# Mutating a minibinder against a Mytilus C1q domain-containing protein

The target is a C1q domain-containing protein from Mytilus.

Target sequence: MDYQGKRVLHTKVLGSYEVMKFDKIWLNNGDIYNPNTGVFTVPMNGLYLVSSSMMSYGVKQLHCHLVKNGQSNVGAFGKEYSQGTLNAVMDLQKDDKLFIKQDGGSDEMVTGAHWSMFSAYLISE

Starting binder sequence: DLPLRTYNNAVKFIKNLKKTVESVKDEYPNLADALSDILEDLEELKNKLGDKAKKGENASKVIHDILINMDLVKDVLEGKVPVPGWKGPKHQ

Predicted structure:
């Protein structure tokens, strides 16, 4: 079962260490992504492609990491309306928690609309 | 008063943005798509502002978000945000 998260609801200021909430959802069978917390819960063991792209706002920077079960993984960085992108092929177990977290910079912002996304795709069981 | 002014300004801005989307969509379809997504966000924020004002709730964050998204539209139109096929009005 796959999730294609989309954009943040709107362009906004992020708090330090805020979890990114990709809440315009095209596919979320079984409610595996919680749009209120920004957490994707892995539905079954397997090899996954996890992808995210986040655009910074204006002259500001945006630093984020993919987090698995509280442990930081790959990061993404953008500035001046550029996109920071991460892609990870991950061997995941059922109930693993994945999310994108801002890395603690003050007054960072994410550009929403169609410029920021999160997806997780099951490659194989 | 500020919630009412912001709501009324958002209504006018959205109306004009809809006209802009229609005026550019044939020649600059990617620009029109980008503006339409921001338009959806502004509609949702405007409705949220209306709901908070009706309930007497604090609207400061929603007002700020509306202003940020209006500024995003201006930055897109000025060519500051990457949009395929659009480099801003001076470079067309």
């Amino acid at each position: 079962m796959d999730y294609q998260g989309k954009r943040v609801l709107h362009t906004k200021v992020l708090g330090s260490y805020e979890v990114m909430k990709f809440d315009k959802i095209w596919l979320n069978n079984g409610d595996i992504y919680n749009p209120n917390t920004g957490v994707f819960t892995v539905p079954m063991n397997g090899l996954y492609l996890v992808s995210s792209s986040m655009m910074s706002y204006g002259v500001k920077q945006l630093h984020c990491h993919l987090v698995k079960n509280g442990q930081s993984n790959v990061g993404a960085f953008g500035k001046e309306y550029s996109q920071g992108t991460l892609n990870a092929v991950m061997d995941l177990q059922k109930d693993d928690k994945l999310f994108i977290k801002q890395d603690g910079g003050s007054d960072e912002m994410v550009t929403g609309a169609h410029w920021s996304m999160f997806s997780a795709y099951l490659i194989s069981e | 008063d500020l919630p009412l002014r912001t709501y009324n300004n958002a209504v006018k801005f959205i109306k004009n943005l809809k006209k802009t989307v229609e005026s550019v969509k044939d020649e600059y379809p990617n620009l029109a798509d980008a503006l339409s997504d921001i338009l959806e966000d502004l509609e949702e924020l405007k409705n949220k502002l209306g709901d908070k004002a009706k309930k007497g709730e604090n609207a400061s964050k929603v007002i700020h978000d509306i202003l940020i998204n209006m500024d995003l539209v201006k930055d897109v139109l000025e060519g500051k945000v990457p949009v395929p096929g659009w480099k801003g009005p001076k470079h067309q």

All structures and binding outcomes here are computed predictions, not measurements.

## Valine in place of Ile38, glutamine in place of His64

Problem: The starting binder is the incumbent, the best design so far. Its Ile38 rests against the target's Trp115, and its His64 grazes the target's Val13. What do these mutations do?

Solution: Predicted binding is essentially unchanged, so the incumbent stays. Both contacts persist, suggesting that the smaller valine suffices beside Trp115.

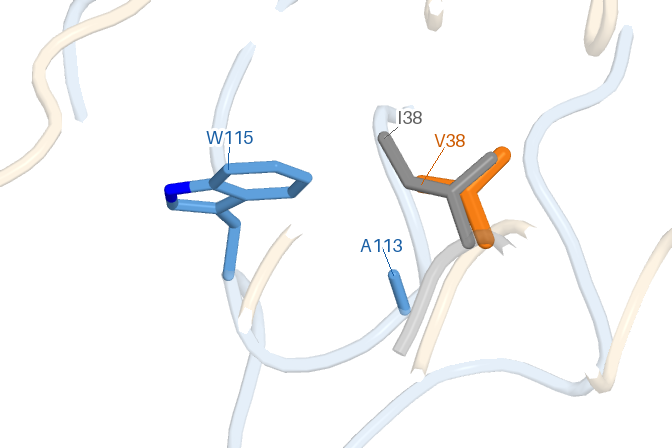
Valine in place of Ile38 near Ala113 and Trp115, with the old side chain gray, the new orange and target residues blue. Only one of the repeated predictions is pictured each time, with dashes for its possible hydrogen bonds; the text counts only contacts that most of the models share.

## Aspartate in place of Ala34, glycine in place of Asp37, methionine in place of Glu40, tyrosine in place of Asp41

Problem: In helix 2, these residues meet the target's Trp115, Ala113 and His114, Lys24, and His10, respectively. How does the design fare?

Solution: Predicted binding is reduced, and no reliable pose emerges. Removing Asp37's hydrogen bond and Glu40's salt bridge may contribute.

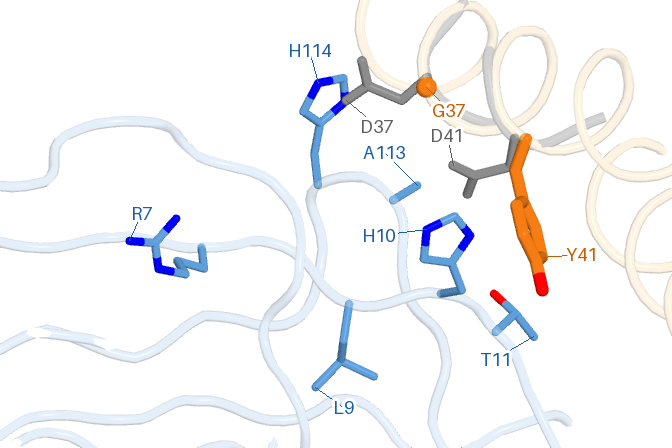
Tyrosine in place of Asp41 and glycine in place of Asp37, near the target's His10, Ala113 and His114.

## Valine in place of Ala34, lysine in place of Asp65

Problem: Ala34 touches the target's Trp115, while Asp65, in helix 3, hydrogen-bonds to the target's His10. What follows?

Solution: The design has reduced predicted binding and an uncertain placement. Added bulk at 34 or reversed charge at 65 could be responsible.

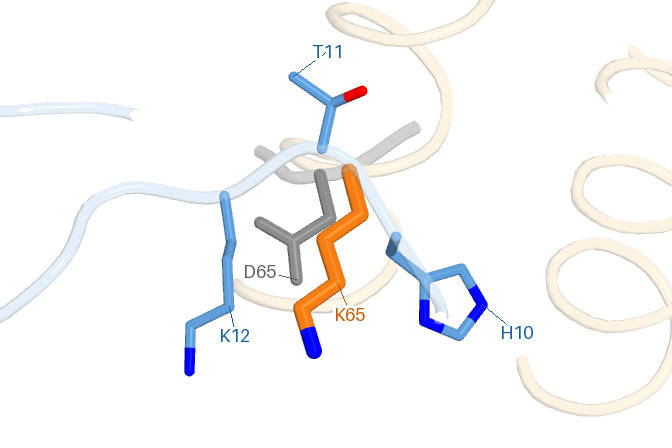
Lysine in place of Asp65, near the target's His10 and Lys12.

## Glutamine in place of Asp33, lysine in place of Ile38, tryptophan in place of Leu45, glutamate in place of Asn69

Problem: On the target, Asp33 brushes His114, Ile38 meets Trp115, Leu45 meets His10, and Asn69 hydrogen-bonds to Thr11's backbone. What happens?

Solution: Predicted binding is greatly reduced, with no dependable pose. Lysine may bury a charge, and glutamate cannot donate asparagine's hydrogen bond.

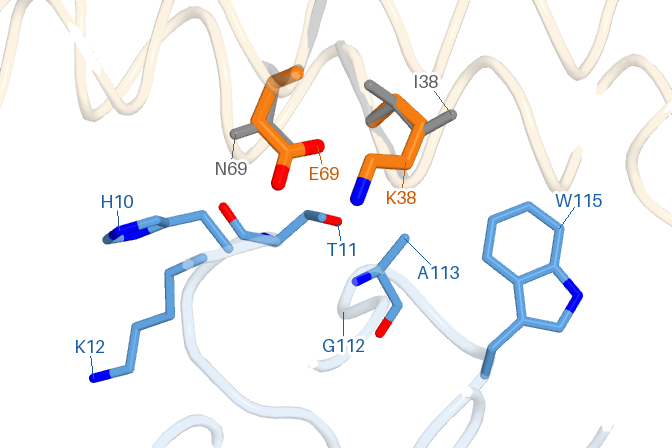
Lysine in place of Ile38 and glutamate in place of Asn69, overlaid on the earlier pose near the target's Trp115 and Thr11.

## Glutamate in place of Asp41, isoleucine in place of Val81

Problem: Asp41 lies against the target's His10, and the loop residue Val81 against the target's Met55, Tyr81 and Trp115. What does an extra carbon in each do?

Solution: Predicted binding is reduced. The pose is unresolved, but either site may be short of room.

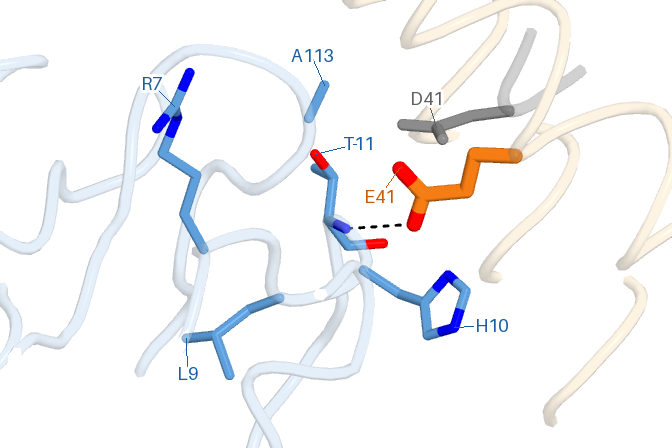
Glutamate in place of Asp41, near the target's Leu9 and His10.

## Glutamate in place of Asp41, leucine in place of Ile68, asparagine in place of Leu72, isoleucine in place of Val76

Problem: Asp41 touches the target's His10. Helix 3's Ile68 and Leu72 together cover the target's Thr11, Tyr57, Tyr81, Met109 and Thr111, while Val76 skims Trp115. What results?

Solution: Reduced predicted binding comes with no trustworthy pose. Polar asparagine probably suits the two tyrosine rings less well than leucine.

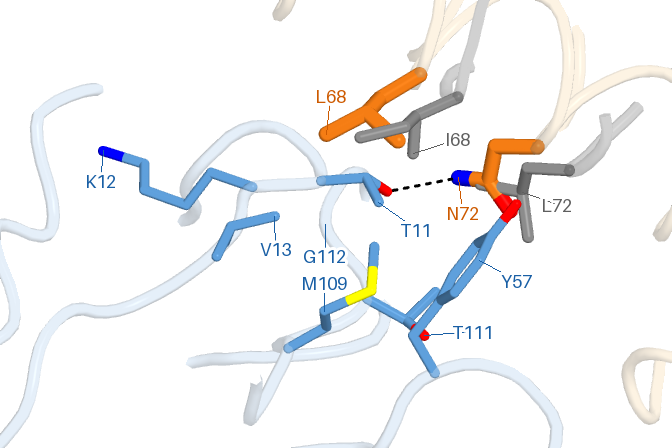
Leucine in place of Ile68 and asparagine in place of Leu72, near the target's Tyr57, Met109 and Thr111.

## Threonine in place of Asp41, serine in place of Asp65, asparagine in place of Asp75 and of Val81

Problem: Asp41 and Asp65 contact the target's His10, Asp75 hydrogen-bonds to its Tyr81, and Val81 meets its Met55, Tyr81 and Trp115. How does this combination do?

Solution: Predicted binding is sharply reduced, and docking is uncertain. A polar amide in Val81's hydrophobic niche is one plausible cause.

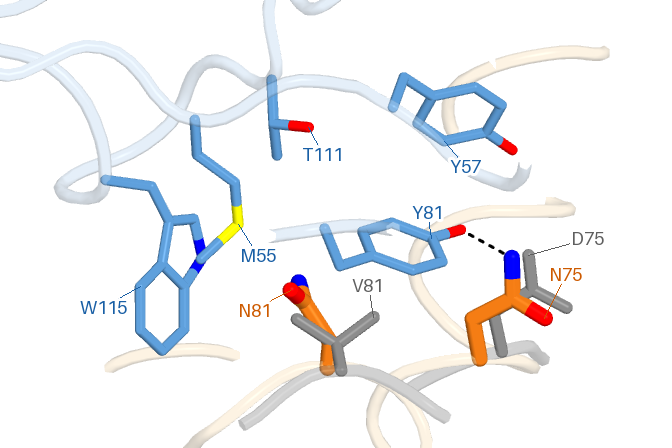
Asparagine in place of Val81 and of Asp75, near the target's Met55, Tyr81 and Trp115.

## Serine in place of Asp41, phenylalanine in place of Glu44

Problem: Asp41 leans on the target's His10, whereas Glu44 has no lasting target contact. What is the effect?

Solution: Predicted binding is greatly improved, and this design becomes the incumbent. Ser41 keeps the His10 contact and hydrogen-bonds to the backbone of the target's Leu9, while Phe44 covers both residues. The binder's Asp37 gains a salt bridge to Lys24 and Ala34 reaches His114, though Asp65 loses its hydrogen bond. A small donor beside an aromatic ring seems to suit this target loop, but neither mutation is tested alone.

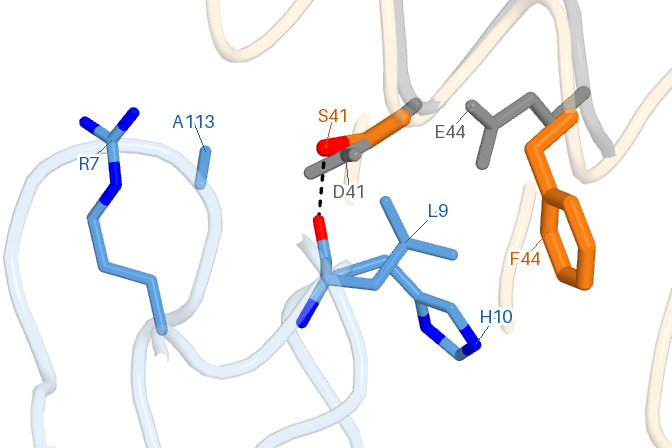
Serine in place of Asp41 and phenylalanine in place of Glu44, near the target's Leu9 and His10.

## Asparagine in place of Asp33, arginine in place of Glu40, alanine in place of Ser41, tyrosine in place of Phe44

Problem: Asp33 grazes the target's His114, Glu40 pairs with its Lys24, and Ser41 and Phe44 engage its Leu9 and His10. What changes?

Solution: Predicted binding is greatly reduced. Asn33 still grazes His114, but Arg40 brings positive charge close to Lys24, and Ala41 and Tyr44 touch only Leu9. Repulsion, lost His10 packing and the missing serine hydrogen bond probably all contribute.

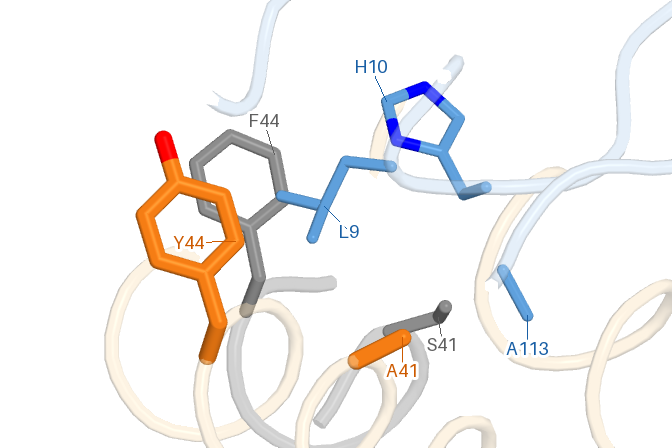
Alanine in place of Ser41 and tyrosine in place of Phe44, near the target's Leu9 and His10.

## Glutamate in place of Asp37 and of Asp65, phenylalanine in place of Ile38, methionine in place of Leu45

Problem: Asp37 forms salt bridges with the target's Arg7 and Lys24 and hydrogen-bonds to its His114. Ile38 meets the target's Trp115, and Leu45 and Asp65 its His10. How do longer side chains fare?

Solution: Predicted binding is much reduced, without a convincing pose. Glutamate may overshoot Asp37's partners, or phenylalanine may crowd Trp115.

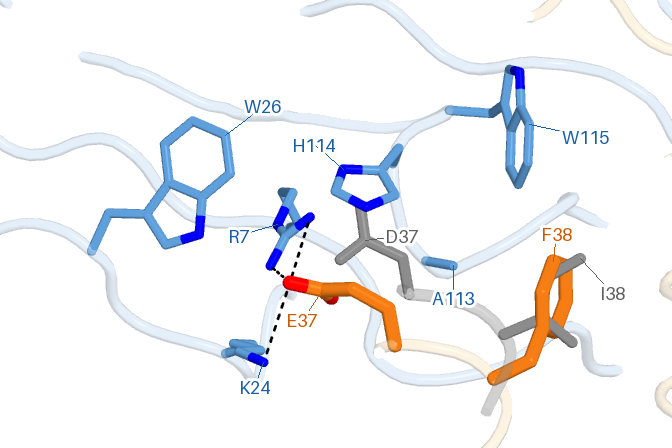
Glutamate in place of Asp37 and phenylalanine in place of Ile38, near the target's Arg7, Lys24 and Trp115.

## Leucine in place of Ile38, aspartate in place of Glu40, histidine in place of Asn69, asparagine in place of Asp75

Problem: These residues respectively touch the target's Trp115, pair with its Lys24, and hydrogen-bond to its Thr11 and Tyr81. What do related side chains do?

Solution: The design shows strongly reduced predicted binding and no settled pose. The polar contacts may need precise reach and geometry.

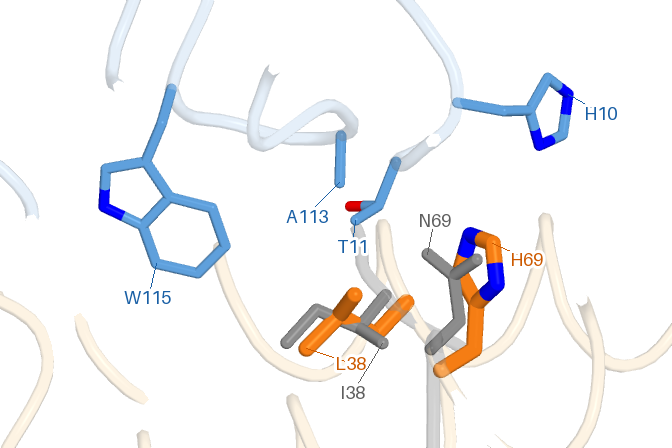
Histidine in place of Asn69 and leucine in place of Ile38, near the target's Thr11 and Trp115.

## Isoleucine in place of Asp37, tryptophan in place of Ile68

Problem: Asp37 links the target's Arg7, Lys24 and His114, while Ile68 nestles against its Thr11, Tyr57 and Met109. What comes of these hydrophobic replacements?

Solution: Predicted binding is greatly reduced, and the placement is unclear. Isoleucine cannot form salt bridges, and tryptophan may be too large.

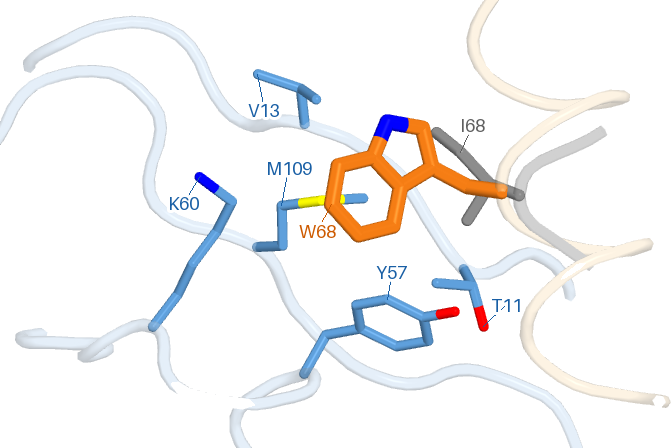
Tryptophan in place of Ile68, near the target's Thr11, Tyr57 and Met109.

## Valine in place of Ala34, phenylalanine in place of Leu72

Problem: Ala34 contacts the target's His114 and Trp115, and Leu72 its Tyr57, Tyr81 and Thr111. What does more bulk do?

Solution: Predicted binding is sharply reduced. Val34 keeps both contacts, while Phe72 trades Tyr81 for Trp115. The binder's Ile38 and Val76 lose Trp115, and Asn69 loses one hydrogen bond to Thr11, suggesting that the larger side chains displace their neighbors.

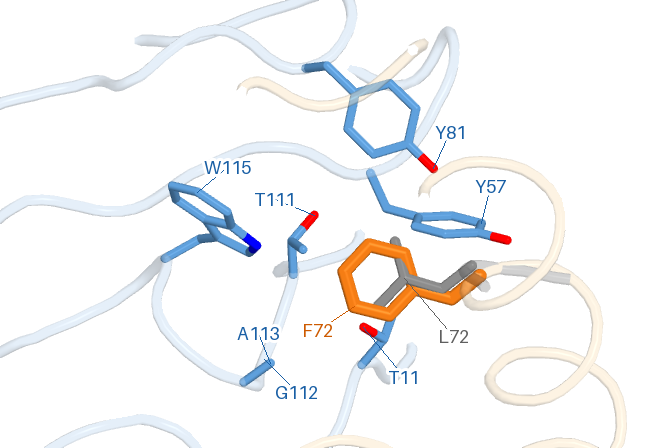
Phenylalanine in place of Leu72, near the target's Tyr57, Tyr81 and Trp115.

## Serine in place of Asp65, tryptophan in place of Val83

Problem: Asp65 rests on the target's His10, and the loop's Val83 brushes the target's Trp115. What is the outcome?

Solution: Predicted binding is reduced. Ser65 only skims His10, and Trp83 only skims His114 and Trp115. The binder's Val81 and Pro82 leave Met55, and Pro82's backbone hydrogen bond to Trp115 disappears, perhaps because the loop shifts.

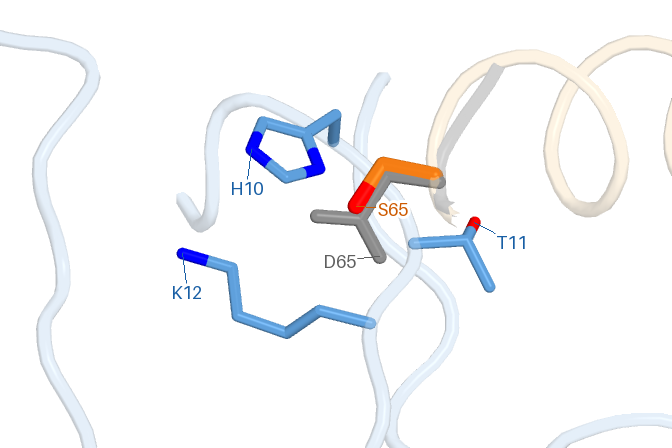
Serine in place of Asp65, near the target's His10.

## Valine in place of Ile38, glutamate in place of Asp65 and of Lys74, alanine in place of Pro82

Problem: Ile38 meets the target's Trp115 and Asp65 its His10, while Lys74 makes no consistent contact. Pro82 touches the target's Met55 and hydrogen-bonds through its backbone to Trp115. How does the design compare?

Solution: Predicted binding is improved, making this the new incumbent. Val38 and Glu65 keep their partners, Glu74 still has none, and Ala82 retains the hydrogen bond without touching Met55. The binder's Glu40 gains packing against Leu9. These modest shifts do not clearly explain the gain.

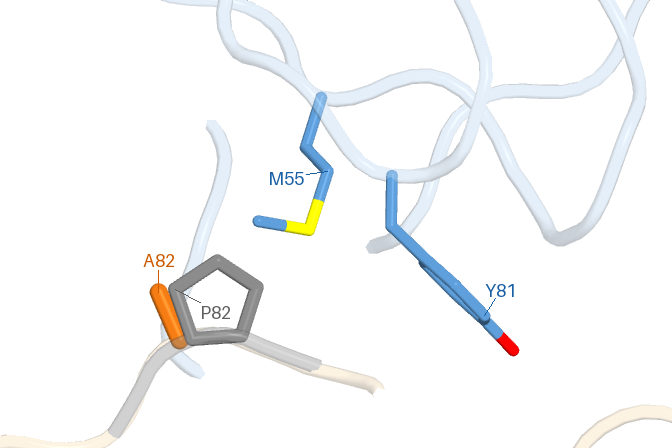
Alanine in place of Pro82, near the target's Met55 and Tyr81.

## Glutamine in place of Asp37, aspartate in place of Glu40

Problem: Both original acids pair with the target's Lys24. Asp37 also binds the target's Arg7 and His114, and Glu40 touches its Leu9. What happens?

Solution: Predicted binding is greatly reduced, leaving no credible pose. Glutamine lacks the charge, and aspartate may fall short of Lys24.

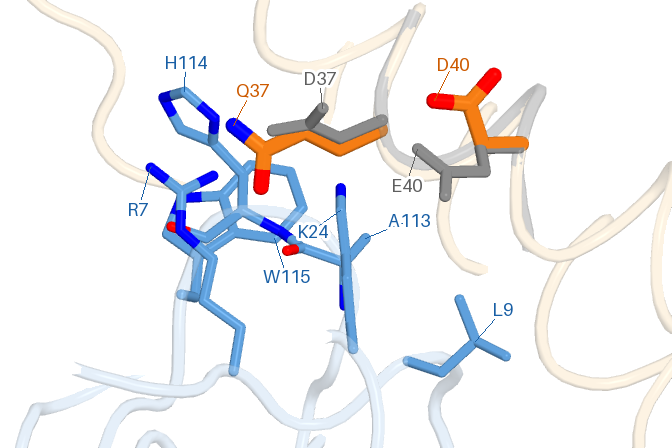
Glutamine in place of Asp37 and aspartate in place of Glu40, overlaid on the earlier pose near the target's Arg7 and Lys24.

## Histidine in place of Asp37, threonine in place of Asn69

Problem: Asp37 engages the target's Arg7, Lys24 and His114, and Asn69 hydrogen-bonds to the backbone of the target's Thr11. How do other polar residues fare?

Solution: Much reduced predicted binding accompanies an uncertain pose. Histidine offers no negative charge, and threonine may not reach the backbone.

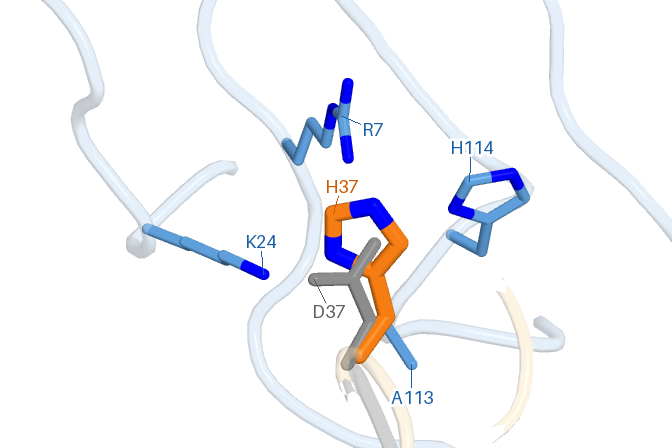
Histidine in place of Asp37, overlaid on the earlier pose near the target's Arg7, Lys24 and His114.

## Isoleucine in place of Ala34, leucine in place of Ser41

Problem: Ala34 sits against the target's His114 and Trp115, while Ser41 touches its His10 and hydrogen-bonds to its Leu9 backbone. What results?

Solution: Predicted binding is greatly reduced, with no reliable docking. Both sites may be cramped, and leucine lacks serine's hydroxyl.

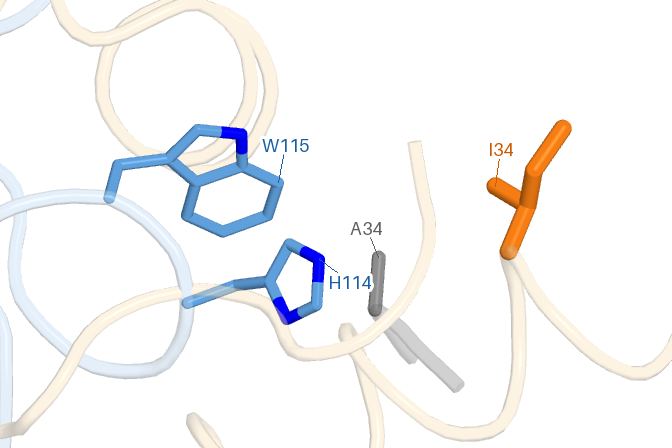
Isoleucine in place of Ala34, overlaid on the earlier pose near the target's His114 and Trp115.

## What the target wants

The best design carries Val38, Ser41, Phe44, Glu65, Glu74 and Ala82. Its predicted binding is greatly improved over the start, with a confidently modelled interface.

Final binder sequence: DLPLRTYNNAVKFIKNLKKTVESVKDEYPNLADALSDVLESLEFLKNKLGDKAKKGENASKVIHEILINMDLVEDVLEGKVAVPGWKGPKHQ

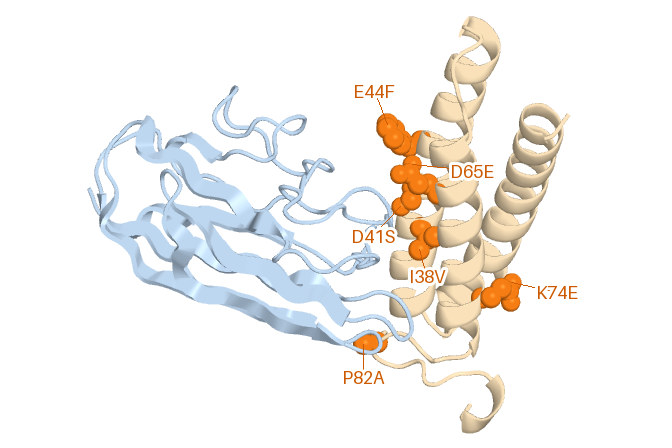
The final complex, with the target pale blue, the binder pale orange and mutated side chains as orange spheres.

On helix 2, the predictions favor aspartate at 37 and glutamate at 40 facing the target's Arg7 and Lys24. They also favor serine at 41 with phenylalanine at 44 against its Leu9 and His10, and compact Ala34 and Val38 beside its Trp115.

On helix 3 and the following loop, they favor aliphatic Ile68, Leu72 and Val81 over the target's Tyr57, Tyr81 and Met55, an acid at 65, and hydrogen bonds from Asn69, Asp75 and the backbone of residue 82.

They disfavor added bulk at 34, 41, 68 and 72, replacing Asp37, positive charge near the target's Lys24, and polar residues at 38, 72 and 81. Because every design combines mutations, each of these preferences is an inference.